# Reading side-chain replacements in a minibinder interface

The target, a phosphoribosyltransferase domain-containing protein from flowering plants (Mesangiospermae): MPDLERFYFSDNVLPLFETGIPLLKQRLDQLPDAEKIVVAFPDDGAWKRFHKQLDHFPTVVCAKVREGDKRIVRLKEGNPAGCHVVIVDDLVQSGGTLIECQKVLAAHGAVKVSAYVTHAVFPKASYERFTHKNDGSEKAFSYFWITDSCPRTVKAIANRAPFEVLSLAGSIADALQI

The starting minibinder, 69 residues in three helices: MSFRELFYRFRYLLRYYARNKLSGSERRELYREAMEVLEEMRREFLEEYGEDPEFVEFLMSVVEAAFSR

Computed backbone of the complex, before any changes:
Amino acid sequence: MPDLERFYFSDNVLPLFETGIPLLKQRLDQLPDAEKIVVAFPDDGAWKRFHKQLDHFPTVVCAKVREGDKRIVRLKEGNPAGCHVVIVDDLVQSGGTLIECQKVLAAHGAVKVSAYVTHAVFPKASYERFTHKNDGSEKAFSYFWITDSCPRTVKAIANRAPFEVLSLAGSIADALQI
Amino acid sequence: MSFRELFYRFRYLLRYYARNKLSGSERRELYREAMEVLEEMRREFLEEYGEDPEFVEFLMSVVEAAFSR
């Protein structure tokens, strides 16, 4: 059993990078379409890291494959048709892979696509790629959940659809007891 | 290594710290390795984006808090 004192951090520091999944599950249970939720992993690595925590959901796995001179995202396993698909990963930088995954999932019949990432870095204000706009443009992500591990990001996306912040404080206490 | 790959290396080191009873020398070596990874992440982020990497500075504070106890 880990020493709880080794995981204690200051108020602006979050100790466990995996504690956000219980918060995500609680939030998903509150959605009106909760029974149609499928979790998607952008690659095998994300699947390996998260699948056991999310194994009560049907799963979809994407992968980048080589096609000619470029790597493209393809649906590898699972069926997103008619579902609200939630992409799960632990880190986003500029978000290009999430955008490509969304396009693939929508093309295979997903009726909604959302994302969860534990750490939303979003350099160069790249969260703007996901922000809903009142100009008639497509709203590709219905929800975008992040944790509060990047305080500047949290401030920047405050009250801006589709973003919602899942606070880690209570989940840290639960995770450290194991 | 990419920023993402370095992040996963860092995460591995921190989990190893959390899950193992370490001698004083093992603890110091792990601290050194973690900080080296974080410094490389900082350099990669600055090179790619040209802006201060708040996230890496946060991770450095995580290491300092964990190893000062």

The target's site combines hydrophobic residues (Phe17, Leu91, Val121, Pro123), polar ones (Gln93, His119) and charged ones (Glu18, Arg49, Asp89, Asp90, Lys124, Arg152). Every structure and binding outcome here is computed, not measured. Each candidate makes replacements in the working design, the best binder so far, and is compared with it.

## F10G and Y17L

Problem: May I ask whether F10G with Y17L is bad news for predicted binding?

Solution: No, neither good nor bad, so the working design stays. Gly10 gives up phenylalanine's packing against target Phe17, while Leu17 gains a contact with target Phe9 as the pose shifts. The hydrophobic loss and gain may cancel.

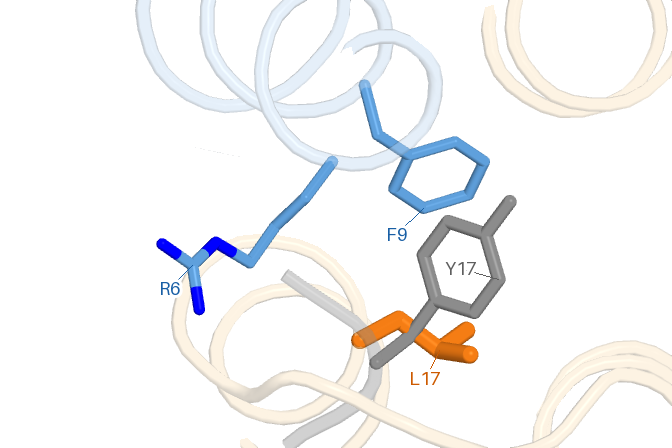
Y17L near target Arg6 and Phe9, with the old side chain gray, the new one orange and target residues blue. Here and below, any dashes link polar atoms that lie close in one sampled model; a bond that most other predictions lack is treated as absent in the text.

## Y8H and E54D

Problem: Is predicted binding preserved in the Y8H, E54D variant?

Solution: Preserved and improved; this becomes the working design. His8 keeps tyrosine's hydrogen bonds to target Arg49 and Asp90 but stops packing against Asp90. Asp54 retains the salt bridge and backbone hydrogen bond to target Arg152 and adds packing against Cys150. Shorter polar side chains may fit better, though neither replacement is tested alone.

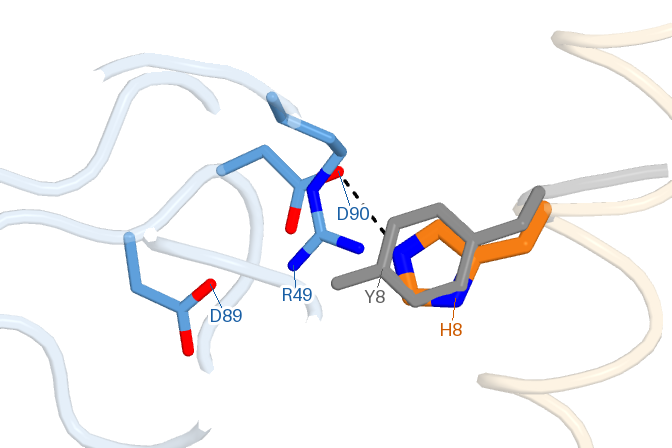
Y8H near target Arg49, Asp89 and Asp90.

## F45L and S68Y

Problem: With F45L and S68Y, is modelled binding tightened or loosened?

Solution: Greatly loosened, by the look of it, so neither is kept. Binder Phe45 rests on target Val121 and Pro123, whereas leucine only grazes Val121. The pose shifts, and binder Tyr49 loses target Lys124. Position 68 has no stable contact either way, making the missing ring the likelier cause.

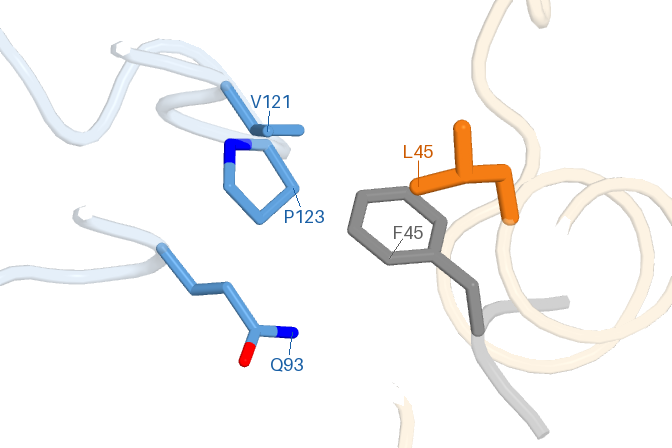
F45L near target Gln93, Val121 and Pro123.

## R19Y and F55L

Problem: Are R19Y and F55L bad news for predicted binding?

Solution: No, they are good news, and both join the working design. Leu55 keeps phenylalanine's contacts with target His119, Val121 and Cys150 but loses Leu91, and binder Asp54 now reaches target Pro151. Position 19 still only brushes target Leu14. The smaller leucine may let helix 3 settle better, although its effect is not isolated.

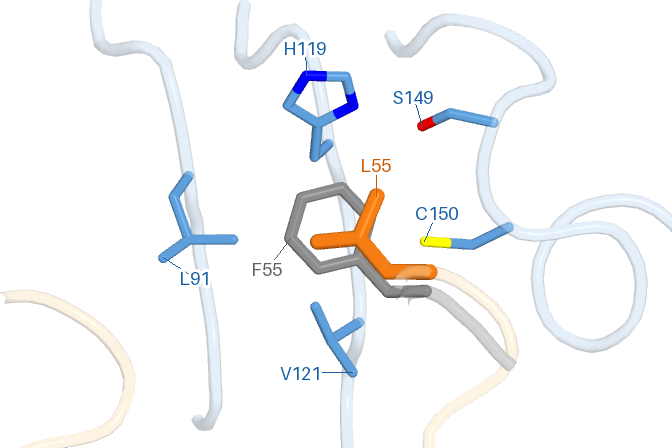
F55L near target Leu91, His119, Val121 and Cys150.

## R11N and F45Q

Problem: Is predicted binding preserved with R11N and F45Q?

Solution: Yes, essentially preserved, and the working design stands. Asn11 trades arginine's salt bridge to target Glu18 and packing on Arg49 for contact with Phe17. Gln45 loses the packing against target Val121 and Pro123 but hydrogen-bonds to Gln93, which may compensate.

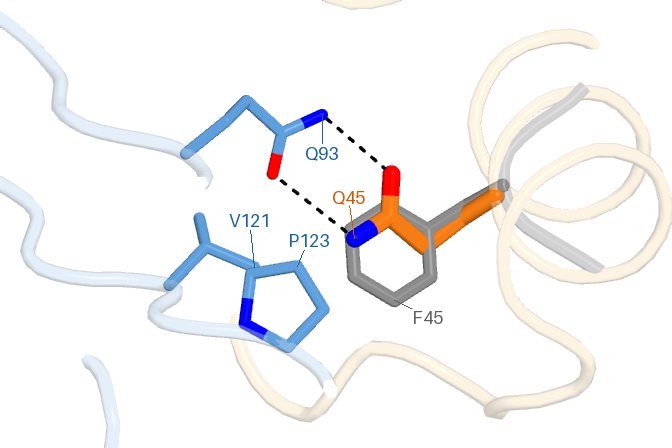
F45Q near target Gln93, Val121 and Pro123.

## E51M and L55R

Problem: Do E51M and L55R tighten or loosen modelled binding?

Solution: They appear to loosen it severely and are dropped. The binder cannot be placed reliably, so its new contacts are unknown. Arg55 plausibly forces a charge into leucine's spot by target Val121 and Cys150, while Met51 lacks the carboxylate that hydrogen-bonds to target Lys124's backbone.

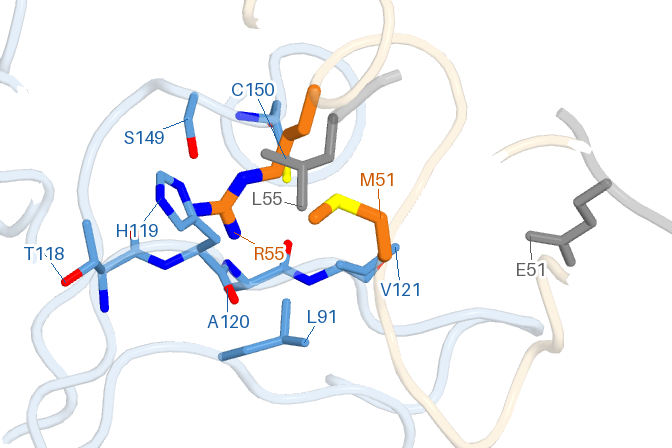
L55R and E51M, laid onto the earlier pose, with target His119, Val121 and Cys150.

## E48M and D54G

Problem: May I ask whether E48M with D54G is bad news for predicted binding?

Solution: Yes, very bad news, and neither is kept. Binder Asp54 packs against target Cys150, Pro151 and Arg152 and hydrogen-bonds to Arg152's backbone; glycine merely skims Ser149 and Pro151, and the pose shifts. Position 48 stays marginal at target Gln93, so the lost aspartate probably matters more.

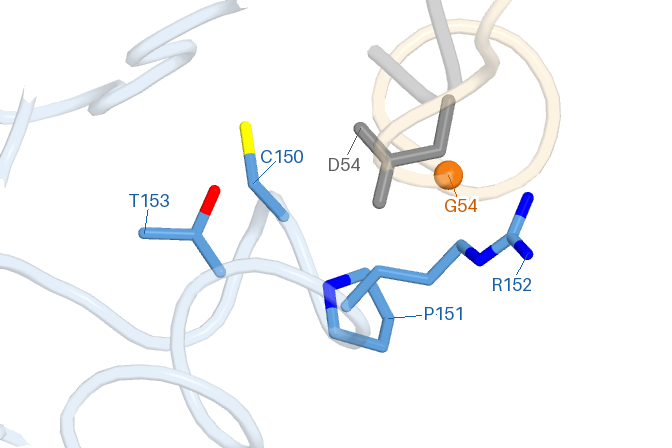
D54G near target Cys150, Pro151 and Arg152.

## F3L and D54S

Problem: Is predicted binding preserved in the F3L, D54S variant?

Solution: No, it is sharply reduced, and the candidate is dropped. Leu3 keeps target Gln93 but loses Leu91. Ser54 keeps the hydrogen bond to target Arg152's backbone without aspartate's packing, and binder contacts with target Pro123 and Lys124 thin out. Lost packing at either position could be responsible.

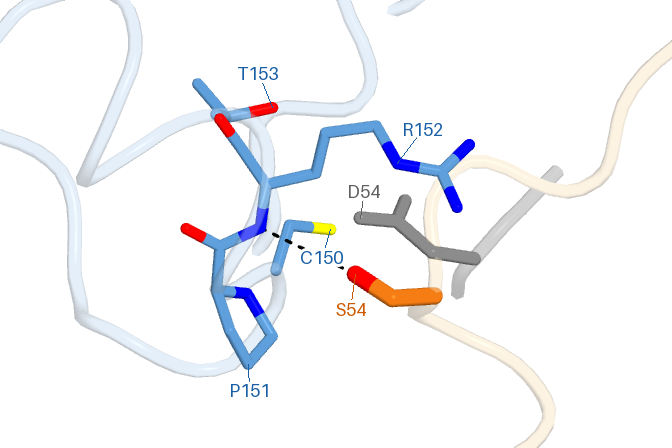
D54S near target Cys150, Pro151 and Arg152.

## H8E and Y19K

Problem: With H8E and Y19K, is modelled binding tightened or loosened?

Solution: Loosened, by the look of it; the working design stays. Glu8 gains a salt bridge to target Arg49 but puts a negative charge beside Asp90, histidine's hydrogen-bond partner. That repulsion may outweigh the attraction. Lys19 loses only a faint contact with target Leu14.

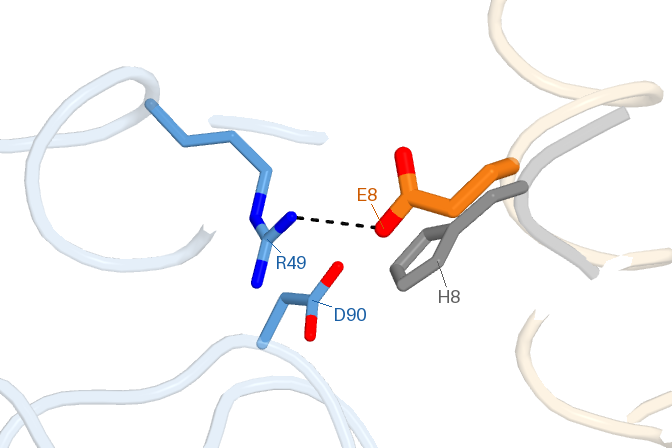
H8E near target Arg49 and Asp90.

## P53K and V62A

Problem: Are P53K and V62A bad news for predicted binding?

Solution: Yes, very bad news, so both are discarded. Where proline grazes target Arg152, Lys53 packs against target Val121 and hydrogen-bonds to its backbone. Ala62, like valine, contacts target Phe17. These contacts do not explain the drop, but binder Leu55 loses target Val121 and binder Glu51 loses packing on target Lys124, suggesting a disturbed loop.

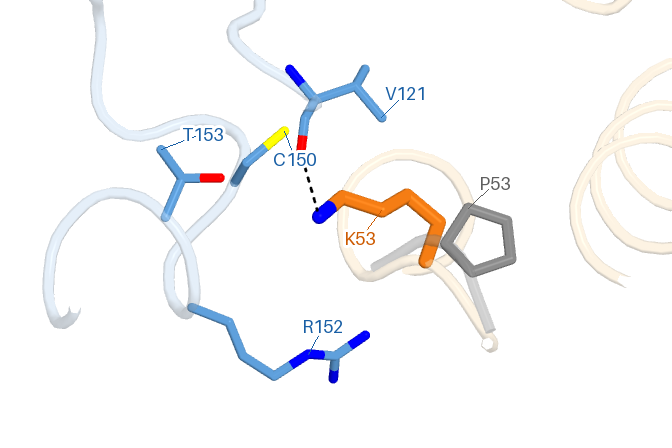
P53K near target Val121, Cys150 and Arg152.

## E51Y and L55R

Problem: Is predicted binding preserved with E51Y and L55R?

Solution: No, it is greatly reduced, and neither is adopted. No trustworthy pose emerges. Arginine again seems ill suited to leucine's place against target His119, Val121 and Cys150, but both Arg55 candidates also remove binder Glu51, so the causes cannot be separated.

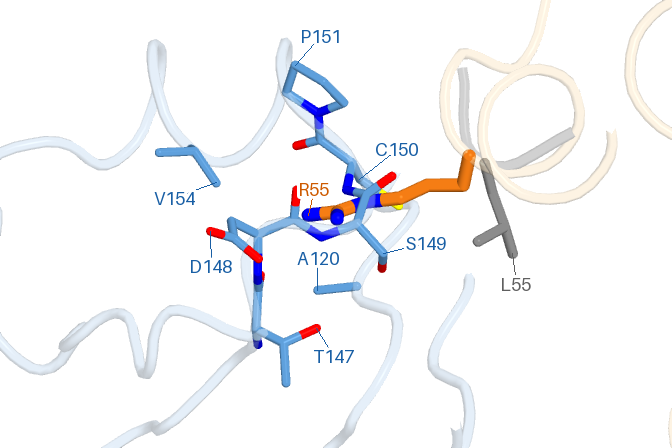
L55R, laid onto the earlier pose, near target Ala120, Ser149 and Cys150.

## R27H and E51W

Problem: Do R27H and E51W tighten or loosen modelled binding?

Solution: They appear to loosen it and are not kept. Trp51 lies against target Arg152, giving up glutamate's packing on Pro123 and Lys124 and its hydrogen bond to the Lys124 backbone. That probably costs more than position 27 losing its slight touch on target Glu5.

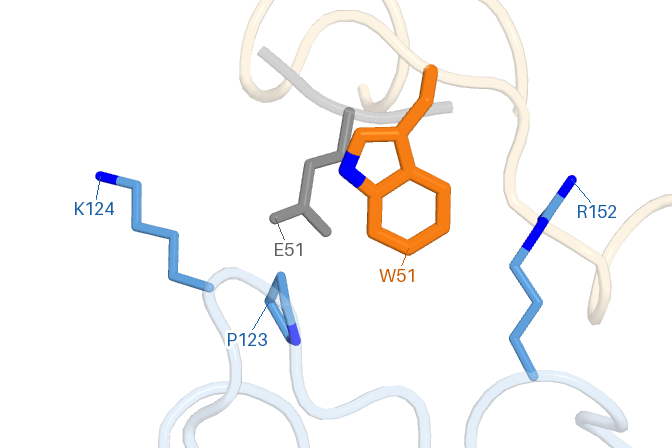
E51W near target Pro123, Lys124 and Arg152.

## A66I and R69M

Problem: May I ask whether A66I with R69M is bad news for predicted binding?

Solution: No, neither good nor bad; the working design stands. Ile66 reaches target Phe9 and Val13, which alanine does not, and position 69 stays peripheral. Binder Val62 loses target Phe17, among other changes, so gains and losses may balance.

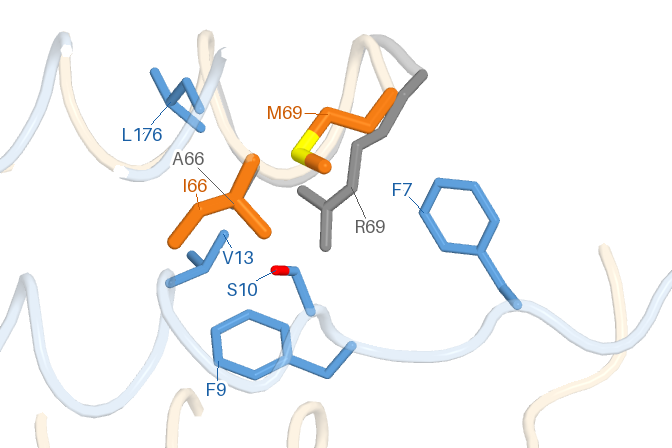
R69M and A66I, with the old binder laid onto the new pose, near target Phe9, Val13 and Leu176.

## L14I and F45I

Problem: Is predicted binding preserved in the L14I, F45I variant?

Solution: No, it is reduced, and the candidate is dropped. Binder Ile14 gains a contact with target Phe17, but Ile45 only brushes target Gln93 and Val121. Like leucine, isoleucine seems to lose the ring's packing without glutamine's compensating hydrogen bond.

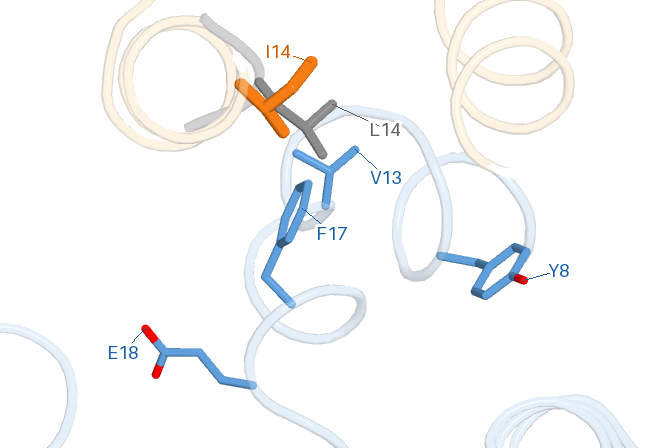
L14I near target Val13, Phe17 and Glu18.

## F7Y and A65G

Problem: With F7Y and A65G, is modelled binding tightened or loosened?

Solution: Seemingly neither, so nothing is carried forward. Tyr7 keeps the ring's contacts with target Asp90, Leu91 and His119 and adds a hydrogen bond to His119, which may only repay the cost of burying a hydroxyl. Gly65 loses a marginal contact with target Leu4.

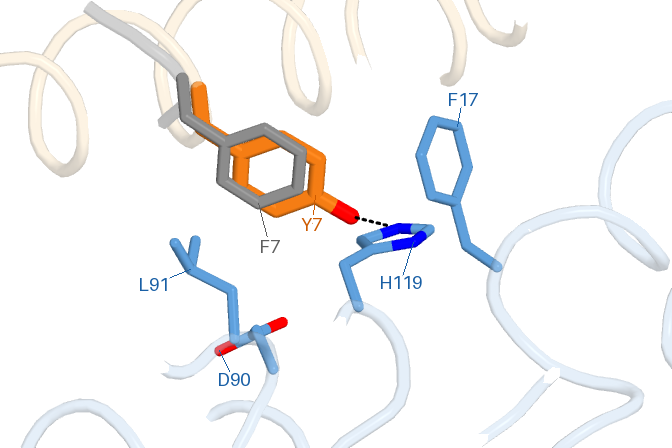
F7Y near target Asp90, Leu91 and His119.

## F58Y and R69Y

Problem: Are F58Y and R69Y bad news for predicted binding?

Solution: No, neither good nor bad, and the working design stays. Tyr58 keeps target Ser149 and adds His119, while Tyr69 exchanges glancing contacts for packing against target Met1. The added contacts bring no clear benefit.

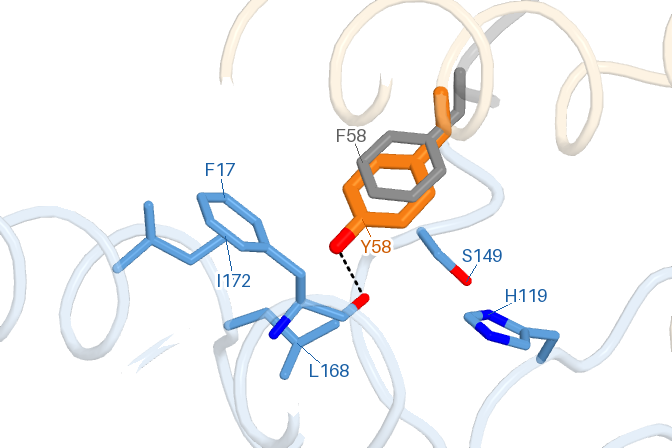
F58Y near target Phe17, His119 and Ser149.

## F45L and E51L

Problem: Is predicted binding preserved with F45L and E51L?

Solution: No, it falls steeply, and neither is kept. The candidate has no reliable pose. Binder Phe45 and Glu51 together cover target Val121, Pro123 and Lys124, so replacing both plausibly releases that loop.

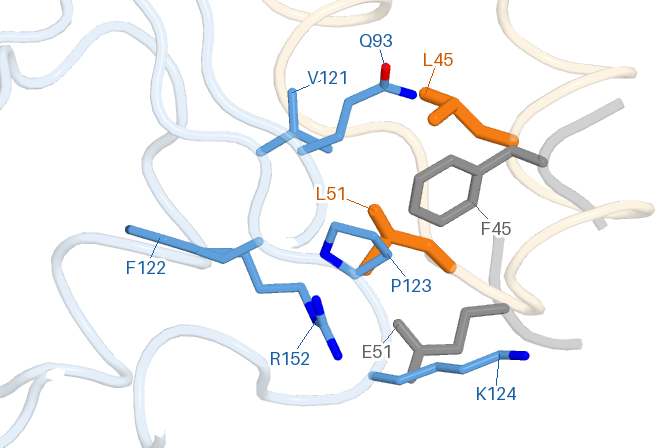
E51L and F45L with target Val121, Pro123 and Lys124.

## The final design

The best design carries Y8H, R19Y, E54D and F55L and is predicted to bind far better than the start, with a confidently modelled interface: MSFRELFHRFRYLLRYYAYNKLSGSERRELYREAMEVLEEMRREFLEEYGEDPDLVEFLMSVVEAAFSR

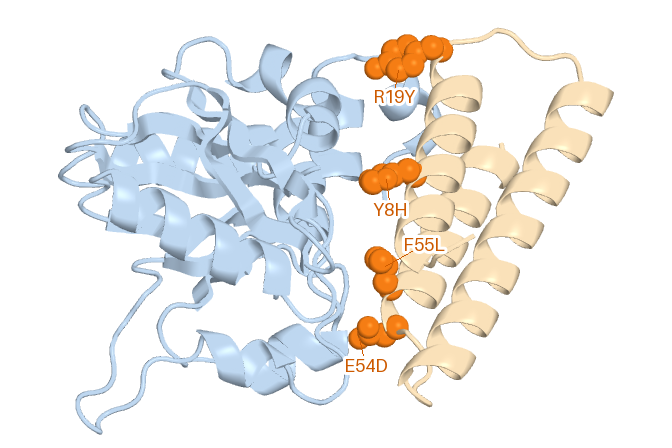
The final complex, with the target pale blue, the binder pale orange and the replaced side chains as orange spheres.

## What this target wants

On binder helix 1, the predictions favor aromatic rings at positions 3 and 7 against target Leu91, and histidine over glutamate at position 8, beside target Arg49 and Asp90. Binder Arg4 forms salt bridges to target Asp89 and Asp90, and binder Arg15 to target Glu18, though neither arginine is varied.

Against the target loop from Val121 to Lys124, they favor binder Phe45, Tyr49 and Glu51, with Gln45 apparently tolerated. Around target Cys150, they favor a short acid at binder position 54 and a hydrophobic leucine at 55.

They disfavor leucine or isoleucine at 45, large uncharged residues at 51, glycine or serine at 54, arginine at 55, and P53K with V62A, although all this evidence comes from paired replacements. Extra contacts near the binder's C-terminus bring no clear predicted gain.